Substitutions in a minibinder modelled against a bacterial cupin

The target is a bacterial cupin type-2 domain-containing protein, a member of a family built around a small barrel of beta strands. Its site spans several strands and adjoining loops, where aromatic and aliphatic side chains lie among charged ones. All structures and binding effects described here come from computation, and none from measurement.

The target sequence is MAIVKNVHRDGKPFPMGNTDSRVVIHTQDGARHVTFNYVRFAPYAEFPQHVHDHSEDVFFVLEGSGWLKQGDKLTPIGPGDVVFVPAGEQHGTVAGPEGMVVISCQGPPDPKLYTGERDPTRRKH

The starting binder, with three helices and 63 residues, is QELTVEAMEELLKDIRAVQRAFGRKHGLSPNLTLDEVEELIRRDPSFRRQMDAAYEAAKRRRR

Folding the sequences together gives this model.
């Protein structure tokens, strides 16, 4: 059954670095093969380098600019860029001086993303 | 003009240091939330300037 959601109304936050990261289409909505996230970065915020053992990641830079980090490789990314990351490949992103907005999808779903297990920068007090 | 990975790592370390210092200055925790970062940018212009200065310094580093 098709559903319609709005990233500003229906997004559910999950912890990941110094970002405002929200899942908008989740397995709880009946999605079996993909999830959809909306991620806002303050200037210089980092979505830390991580690996999805079994999930491909496709993400689109909607606004702003920054860098894709892949181990020792750093690639500039900006509005309109689409990034495909194969399963098992380490990657992360860093926002530039104006921040960044990213739409990302994983397929199949990666539940560790939403539990905060992939966030090394969570507050610890 | 292109950043190396090494320069980016130094930049991120410097950014974290600036954010911790300004968190202390404003009575916030050392790990600023996104909303806190945005509010500090509005409230204290030197916060943004110090982060941008770290970025400019990182662009000038060579391997």
């Amino acid at each position: 059954m098709a559903i319609v959601k709005n990233v500003h109304r229906d997004g559910k936050p999950f912890p990941m670095g110094n970002t405002d990261s929200r899942v908008v289409i989740h397995t709880q909505d009946g999605a079996r093969h993909v999830t959809f996230n909306y991620v806002r970065f303050a200037p210089y915020a980092e979505f830390p380098q991580h690996v999805h053992d079994h999930s491909e990641d496709v993400f689109f830079v909607l606004e702003g600019s920054g860098w894709l980090k892949q181990g020792d490789k750093l690639t500039p990314i900006g509005p309109g860029d689409v990034v495909f990351v194969p399963a098992g490949e380490q990657h992360g992103t860093v926002a530039g001086p104006e921040g960044m907005v990213v739409i990302s999808c994983q397929g199949p779903p990666d539940p560790k993303l939403y539990t905060g297990e992939r966030d090394p920068t969570r507050r610890k007090h | 003009q292109e950043l190396t990975v090494e320069a980016m790592e130094e930049l991120l370390k410097d950014i974290r240091a600036v954010q911790r210092a300004f968190g202390r200055k404003h009575g916030l925790s050392p790990n600023l939330t996104l909303d806190e970062v945005e509010e500090l940018i509005r409230r204290d212009p030197s916060f943004r300037r110090q982060m941008d200065a770290a970025y400019e310094a990182a662009k000038r580093r060579r391997r």

At the outset, the binder's first helix lies against target residues W67, L74, V94 and Y44, with K69 and D72 nearby. The second helix meets the target from R40 to P43, and the third meets its Y44 and P97. Each trial substitutes binder residues in the reference, meaning the best design so far, and is judged against it.

The first trial sets M8D, M51F and Y55M against the reference, and the predicted advantage lies heavily with the reference. Binder M8 normally rests on target W67, L74 and V94, while binder M51 and Y55 flank target Y44. The variant has no reliable modelled placement, so its contacts cannot be read. A carboxylate among nonpolar groups is a plausible liability, since it gives up water and finds no partner, but the three substitutions cannot be separated.

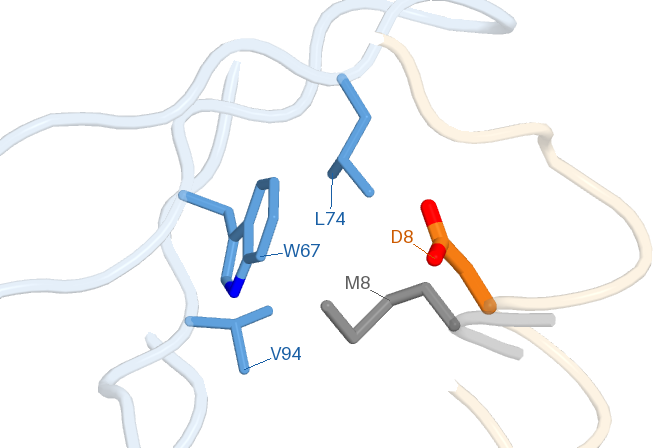
M8D near target W67, L74 and V94, with the variant laid onto the earlier pose, the old side chain gray, the new one orange and target residues blue. Throughout, dashed lines are the polar contacts of just the one model drawn; the text counts only contacts that most of the models share.

Under L3G, E9D and L12D, predicted affinity falls steeply, and the model cannot settle on a complex. In the reference, binder L3 covers target W67, E9 forms a salt bridge with target K69, and L12 touches target V94. The trial removes one leucine side chain, makes another acidic and shortens the salt-bridging residue, any of which could loosen this end of the binder.

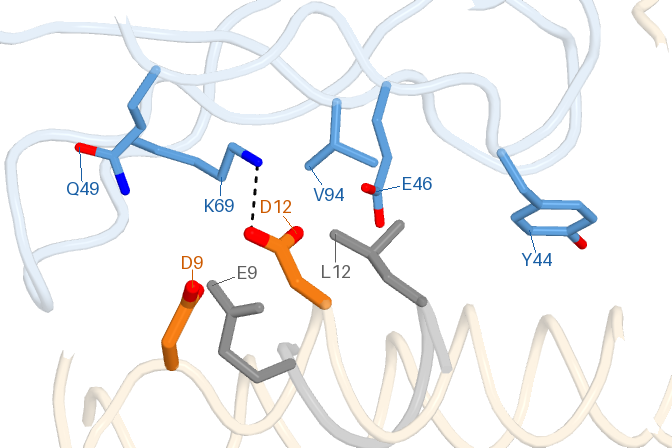
L12D and E9D with target Y44, E46, K69 and V94.

Introducing P30A brings no appreciable shift in predicted binding. Neither proline nor alanine at this binder loop position keeps a steady contact with the target, and the loop apparently manages without proline's rigidity. The starting design remains the reference.

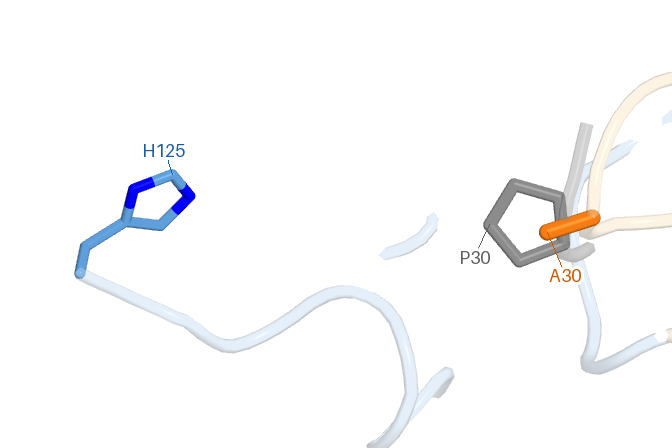
P30A with target H125.

What V5M produces is tighter predicted binding. Valine, early in the binder's first helix, touches target D72, K73 and L74. Methionine keeps D72 and L74 and exchanges K73 for K69. Its longer, flexible chain probably fits better between the leucine and the aliphatic stem of the lysine, and it is also a better helix former than valine. V5M is carried into the new reference.

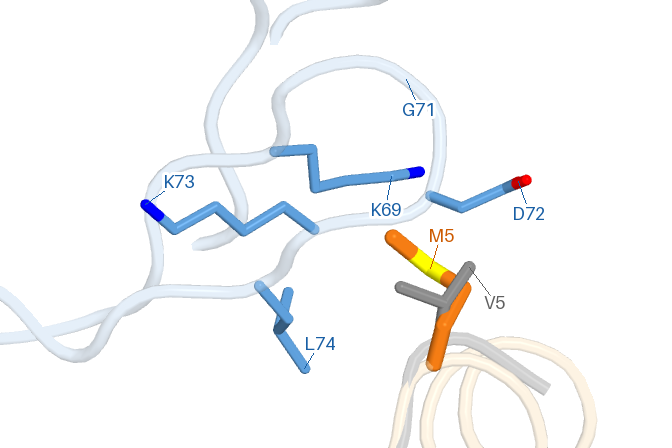
V5M with target K69, D72, K73 and L74.

Between the reference and a variant bearing E38Q, I41L and Y55N, the predicted advantage goes to the reference. Neutralizing binder E38 removes its salt bridge to target R40, whereas L41 still meets target P43 as isoleucine does. Binder Y55 spans target Y44, W67 and P97, but asparagine reaches only Y44. The hydrogen bond from binder D52 to target Y44 and the contact of binder L34 with target D20 also vanish. A new contact between binder L11 and target Y44 apparently cannot offset these losses.

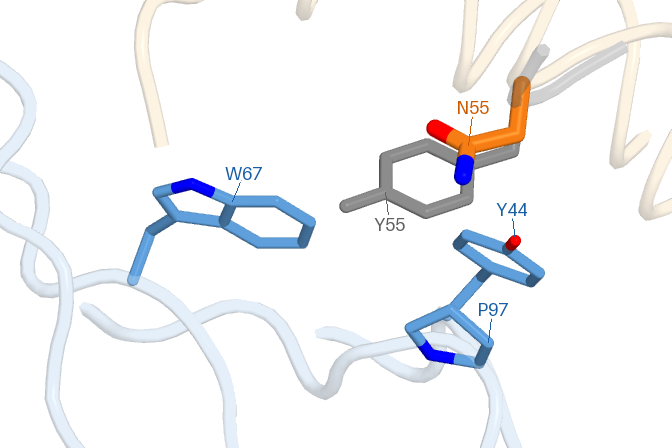
Y55N with target Y44, W67 and P97.

With L3N, M51F and D52T, computed affinity drops sharply, and no dependable binding arrangement emerges. Asparagine puts a polar group where binder L3 covers target W67. The other substitutions both border target Y44, replacing the binder's pliable M51 with a rigid ring and its hydrogen-bonding D52 with threonine. M51F has now appeared in two poor variants, though never alone.

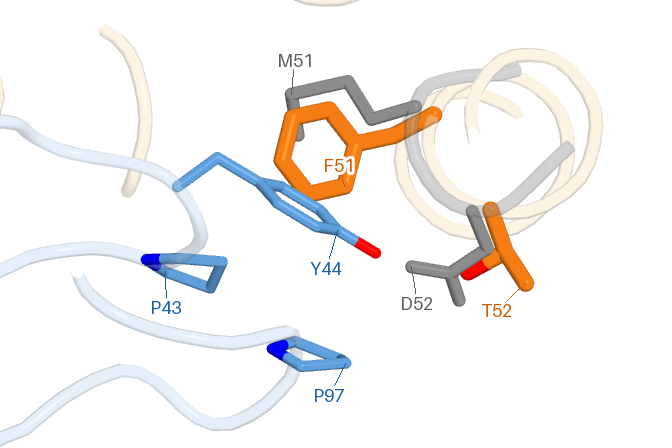
M51F and D52T near target P43, Y44 and P97, with the variant laid onto the earlier pose.

Introducing L12D, E38D and Y55L gives a large decline in predicted binding, with the binder's position left uncertain. In the reference, binder L12 touches target E46 as well as V94, so an aspartate here would face both a like charge and a nonpolar surface. The shorter acid at binder position 38 may struggle to reach target R40. What leucine does in place of binder Y55, beside target Y44, W67 and P97, cannot be told from this combination.

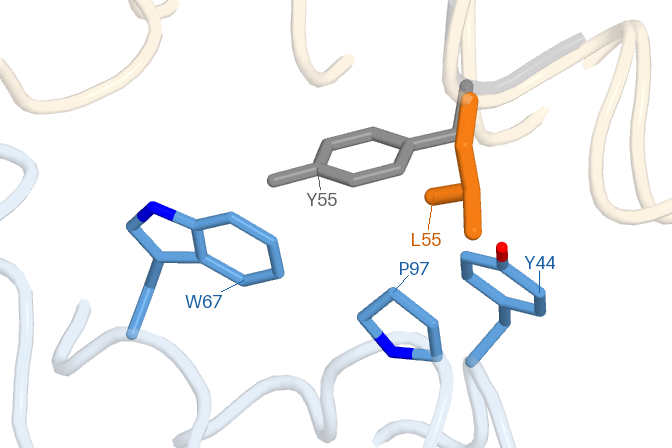
Y55L near target Y44, W67 and P97, with the variant laid onto the earlier pose.

M5L on its own produces weaker predicted binding. Leucine retains the contact with target D72 but loses those that methionine makes with K69 and L74. Since methionine outperforms both valine and leucine, nonpolar character alone seems insufficient, and the likely preference is for a long, unbranched chain.

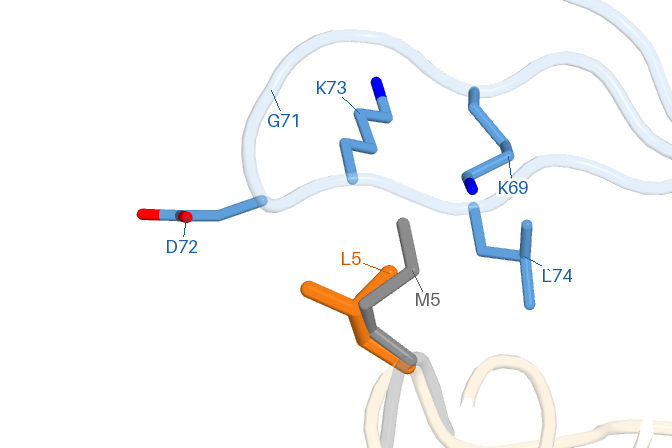
M5L with target K69, D72 and L74.

When L12K, L32A and E38K are compared with the reference, the prediction favors the reference by a wide margin and offers no trustworthy complex. Lysine at binder position 12 could in principle pair with target E46, but it replaces a nonpolar contact with V94 and lies near the target's own K69. E38K puts a positive charge where the binder pairs with target R40. Binder L32 hydrogen-bonds to target N18 through backbone, so alanine need not break that link.

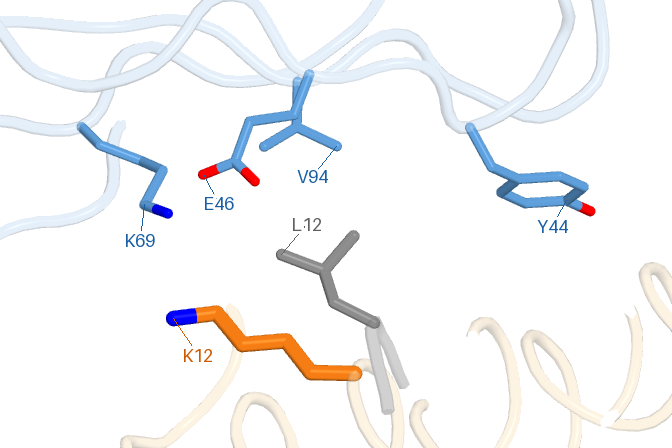
L12K near target E46, K69 and V94, with the variant laid onto the earlier pose.

Under E9R, L32Y and L34I, predicted affinity goes down. Arginine at binder position 9 trades the salt bridge with target K69 for one with target D72. Binder Y32 preserves the backbone hydrogen bond to target N18, and binder I34 keeps leucine's contacts with target T19, D20, R40, F41 and A42 while adding a backbone hydrogen bond to N18. With so much retained, the contacts do not explain the decline.

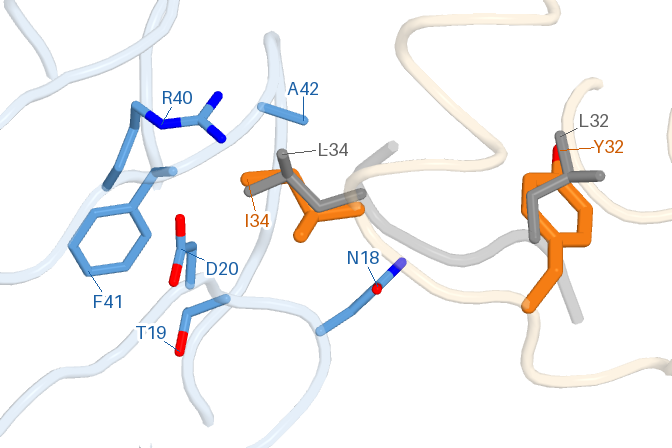
L34I and L32Y with target N18, D20, R40, F41 and A42.

Introducing M5L, M8W and R48L lowers predicted binding greatly, and the variant finds no convincing place on the target. M5L is already unfavorable alone. Tryptophan may be too bulky for the space binder M8 fills among target W67, L74 and V94. Leucine cannot reproduce binder R48's hydrogen bond to the backbone of target P97 or its salt bridge to target E98.

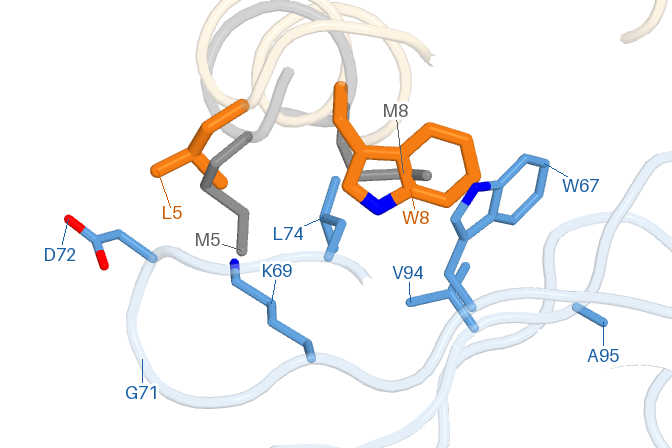
M8W and M5L near target W67, K69, L74 and V94, with the variant laid onto the earlier pose.

Y55L alone produces essentially unaltered predicted binding, and the reference stands. Leucine reaches the same target residues as tyrosine, namely Y44, W67 and P97, so neither the ring nor its hydroxyl appears necessary. This suggests that the earlier collapse with L12D, E38D and Y55L owes more to the aspartates.

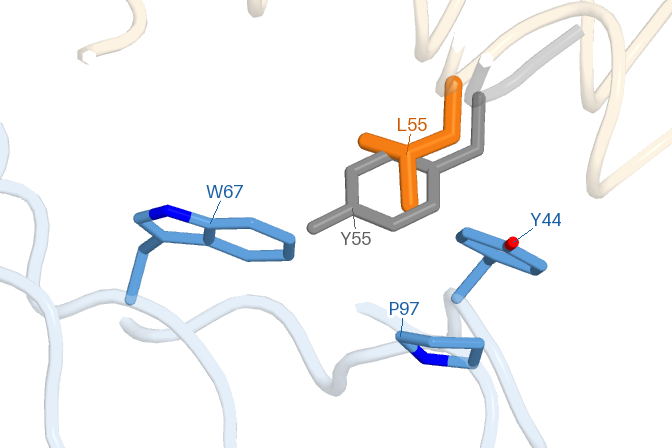
Y55L with target Y44, W67 and P97.

For L12E, V37D and R48M against the reference, the computed advantage is overwhelmingly the reference's. Binder E12 gains a salt bridge to target K69, but it sits close to the like-charged target E46 and gives up leucine's contact with V94. Binder D37 brings a charge against the nonpolar target A42, with which binder L34 loses touch. Binder M48 lies along target P43 and P97 without arginine's polar bonds. A new salt bridge evidently does not guarantee a better interface.

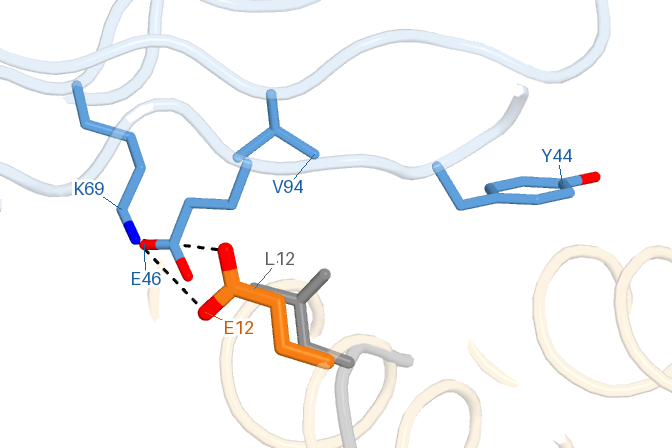
L12E with target E46, K69 and V94.

Under L11F, L34A and Y55L, predicted affinity goes up. Binder L11 has no steady contact in the reference, whereas phenylalanine reaches target Y44. Binder L55 preserves tyrosine's contacts. Alanine at binder position 34 gives up leucine's broad contact and only grazes target N18, D20, R40 and A42. Next to it, binder D35 approaches the like-charged target D20 but also pairs with R40. Because Y55L is neutral alone, the gain probably comes from the added aromatic contact, the smaller residue at 34, or both. All three substitutions enter the reference.

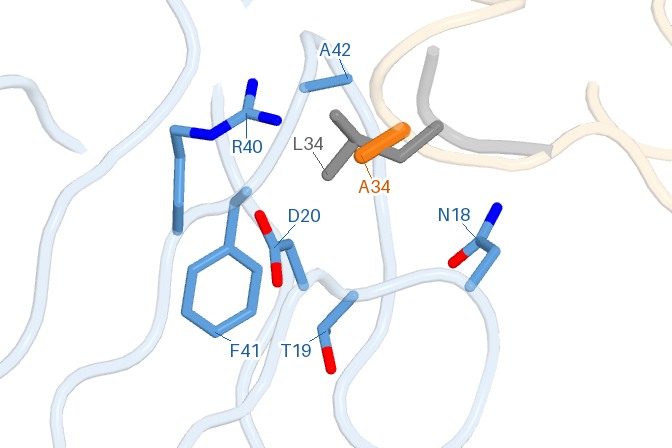
L34A with target N18, D20, R40 and A42.

Introducing E9Q, A34E and E38Q brings a severe decline in predicted binding. Binder Q9 loses the salt bridge to target K69 and makes no lasting contact instead. Binder E34 presses against target D20, R40 and A42, placing one acid beside another, and binder D35 loses its bridge to R40. Binder Q38 only brushes target A42, against which glutamate rests in this reference, and P43. Lost charge pairs and added repulsion together offer a likely explanation.

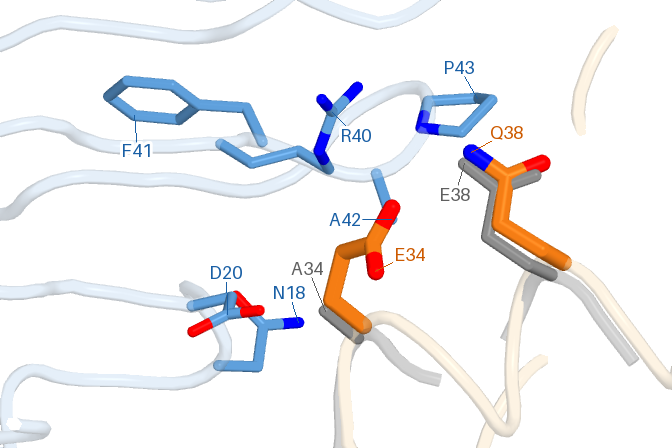
A34E and E38Q with target D20, R40, A42 and P43.

What I15Q, D52E and L55I produce is much weaker predicted binding, without a well-defined complex. All three binder positions contact target Y44 in the reference. Glutamine makes a nonpolar neighbor polar, glutamate lengthens the hydrogen-bonding residue, and isoleucine moves leucine's branch closer to the helix backbone. The surroundings of this tyrosine may demand a precise fit, although no single substitution can be blamed.

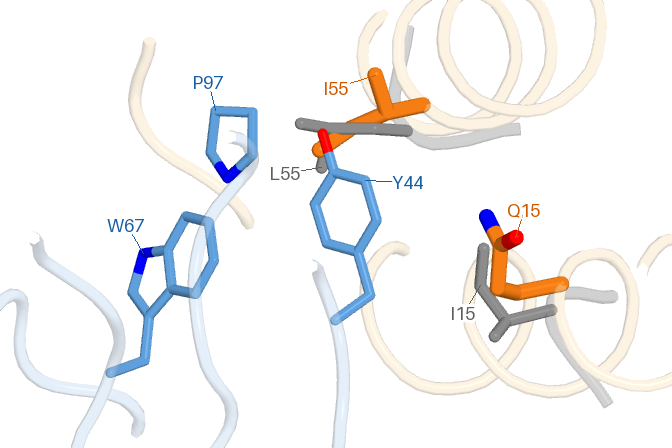
L55I and I15Q near target Y44, W67 and P97, with the variant laid onto the earlier pose.

With V18I, G23A and R48K set against the reference, the predicted advantage goes to the variant. Lysine at binder position 48 keeps arginine's hydrogen bond to the backbone of target P97 and adds close contact with target P43 and P97. Binder positions 18 and 23 have no steady target contact before or after, though alanine in place of glycine may stabilize the first helix. The gain could therefore arise at the interface or within the binder, and all three substitutions are kept.

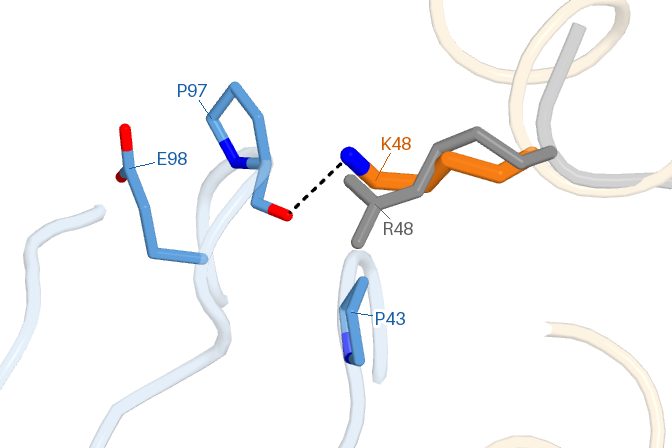
R48K with target P43, P97 and E98.

This last variant is the best overall, with a confidently modelled interface and far better predicted binding than the start. It carries V5M, L11F, V18I, G23A, L34A, R48K and Y55L, and its sequence is QELTMEAMEEFLKDIRAIQRAFARKHGLSPNLTADEVEELIRRDPSFKRQMDAALEAAKRRRR

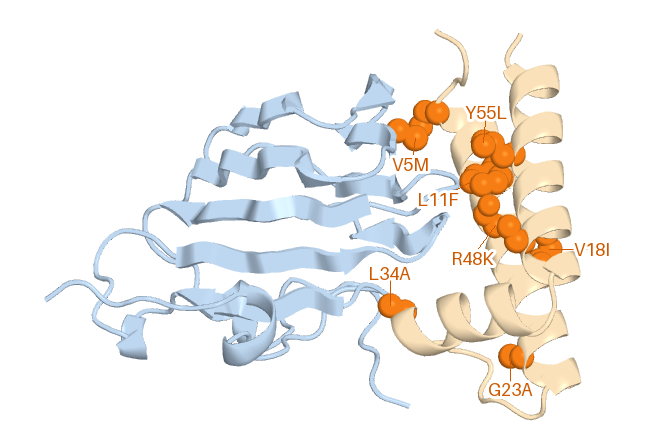
The final complex, with the target pale blue, the binder pale orange and side chains that differ from the start as orange spheres.

The predictions favor a binder that covers two adjoining nonpolar areas. Binder L3, M5, M8 and L12 cover the area formed by target W67, L74 and V94, and the preference for methionine at position 5 is the best isolated result. Binder F11, I15, M51 and L55 surround target Y44, with D52 supplying a hydrogen bond and either leucine or tyrosine serving at 55.

Around these areas, the predictions favor an acid at binder position 9 for target K69, acids at 35 and 38 for target R40, and nonpolar residues at 37 and 41 for target A42 and P43. Position 48 appears to suit a long hydrogen-bond donor directed at the backbone of target P97, while alanine suffices at 34. The features to avoid, inferred mostly from combined substitutions, are charges at binder positions 8, 12 and 37, an acid at 34 beside target D20, large rings at 8 and 51, and the loss of nonpolar cover or hydrogen bonding around target Y44.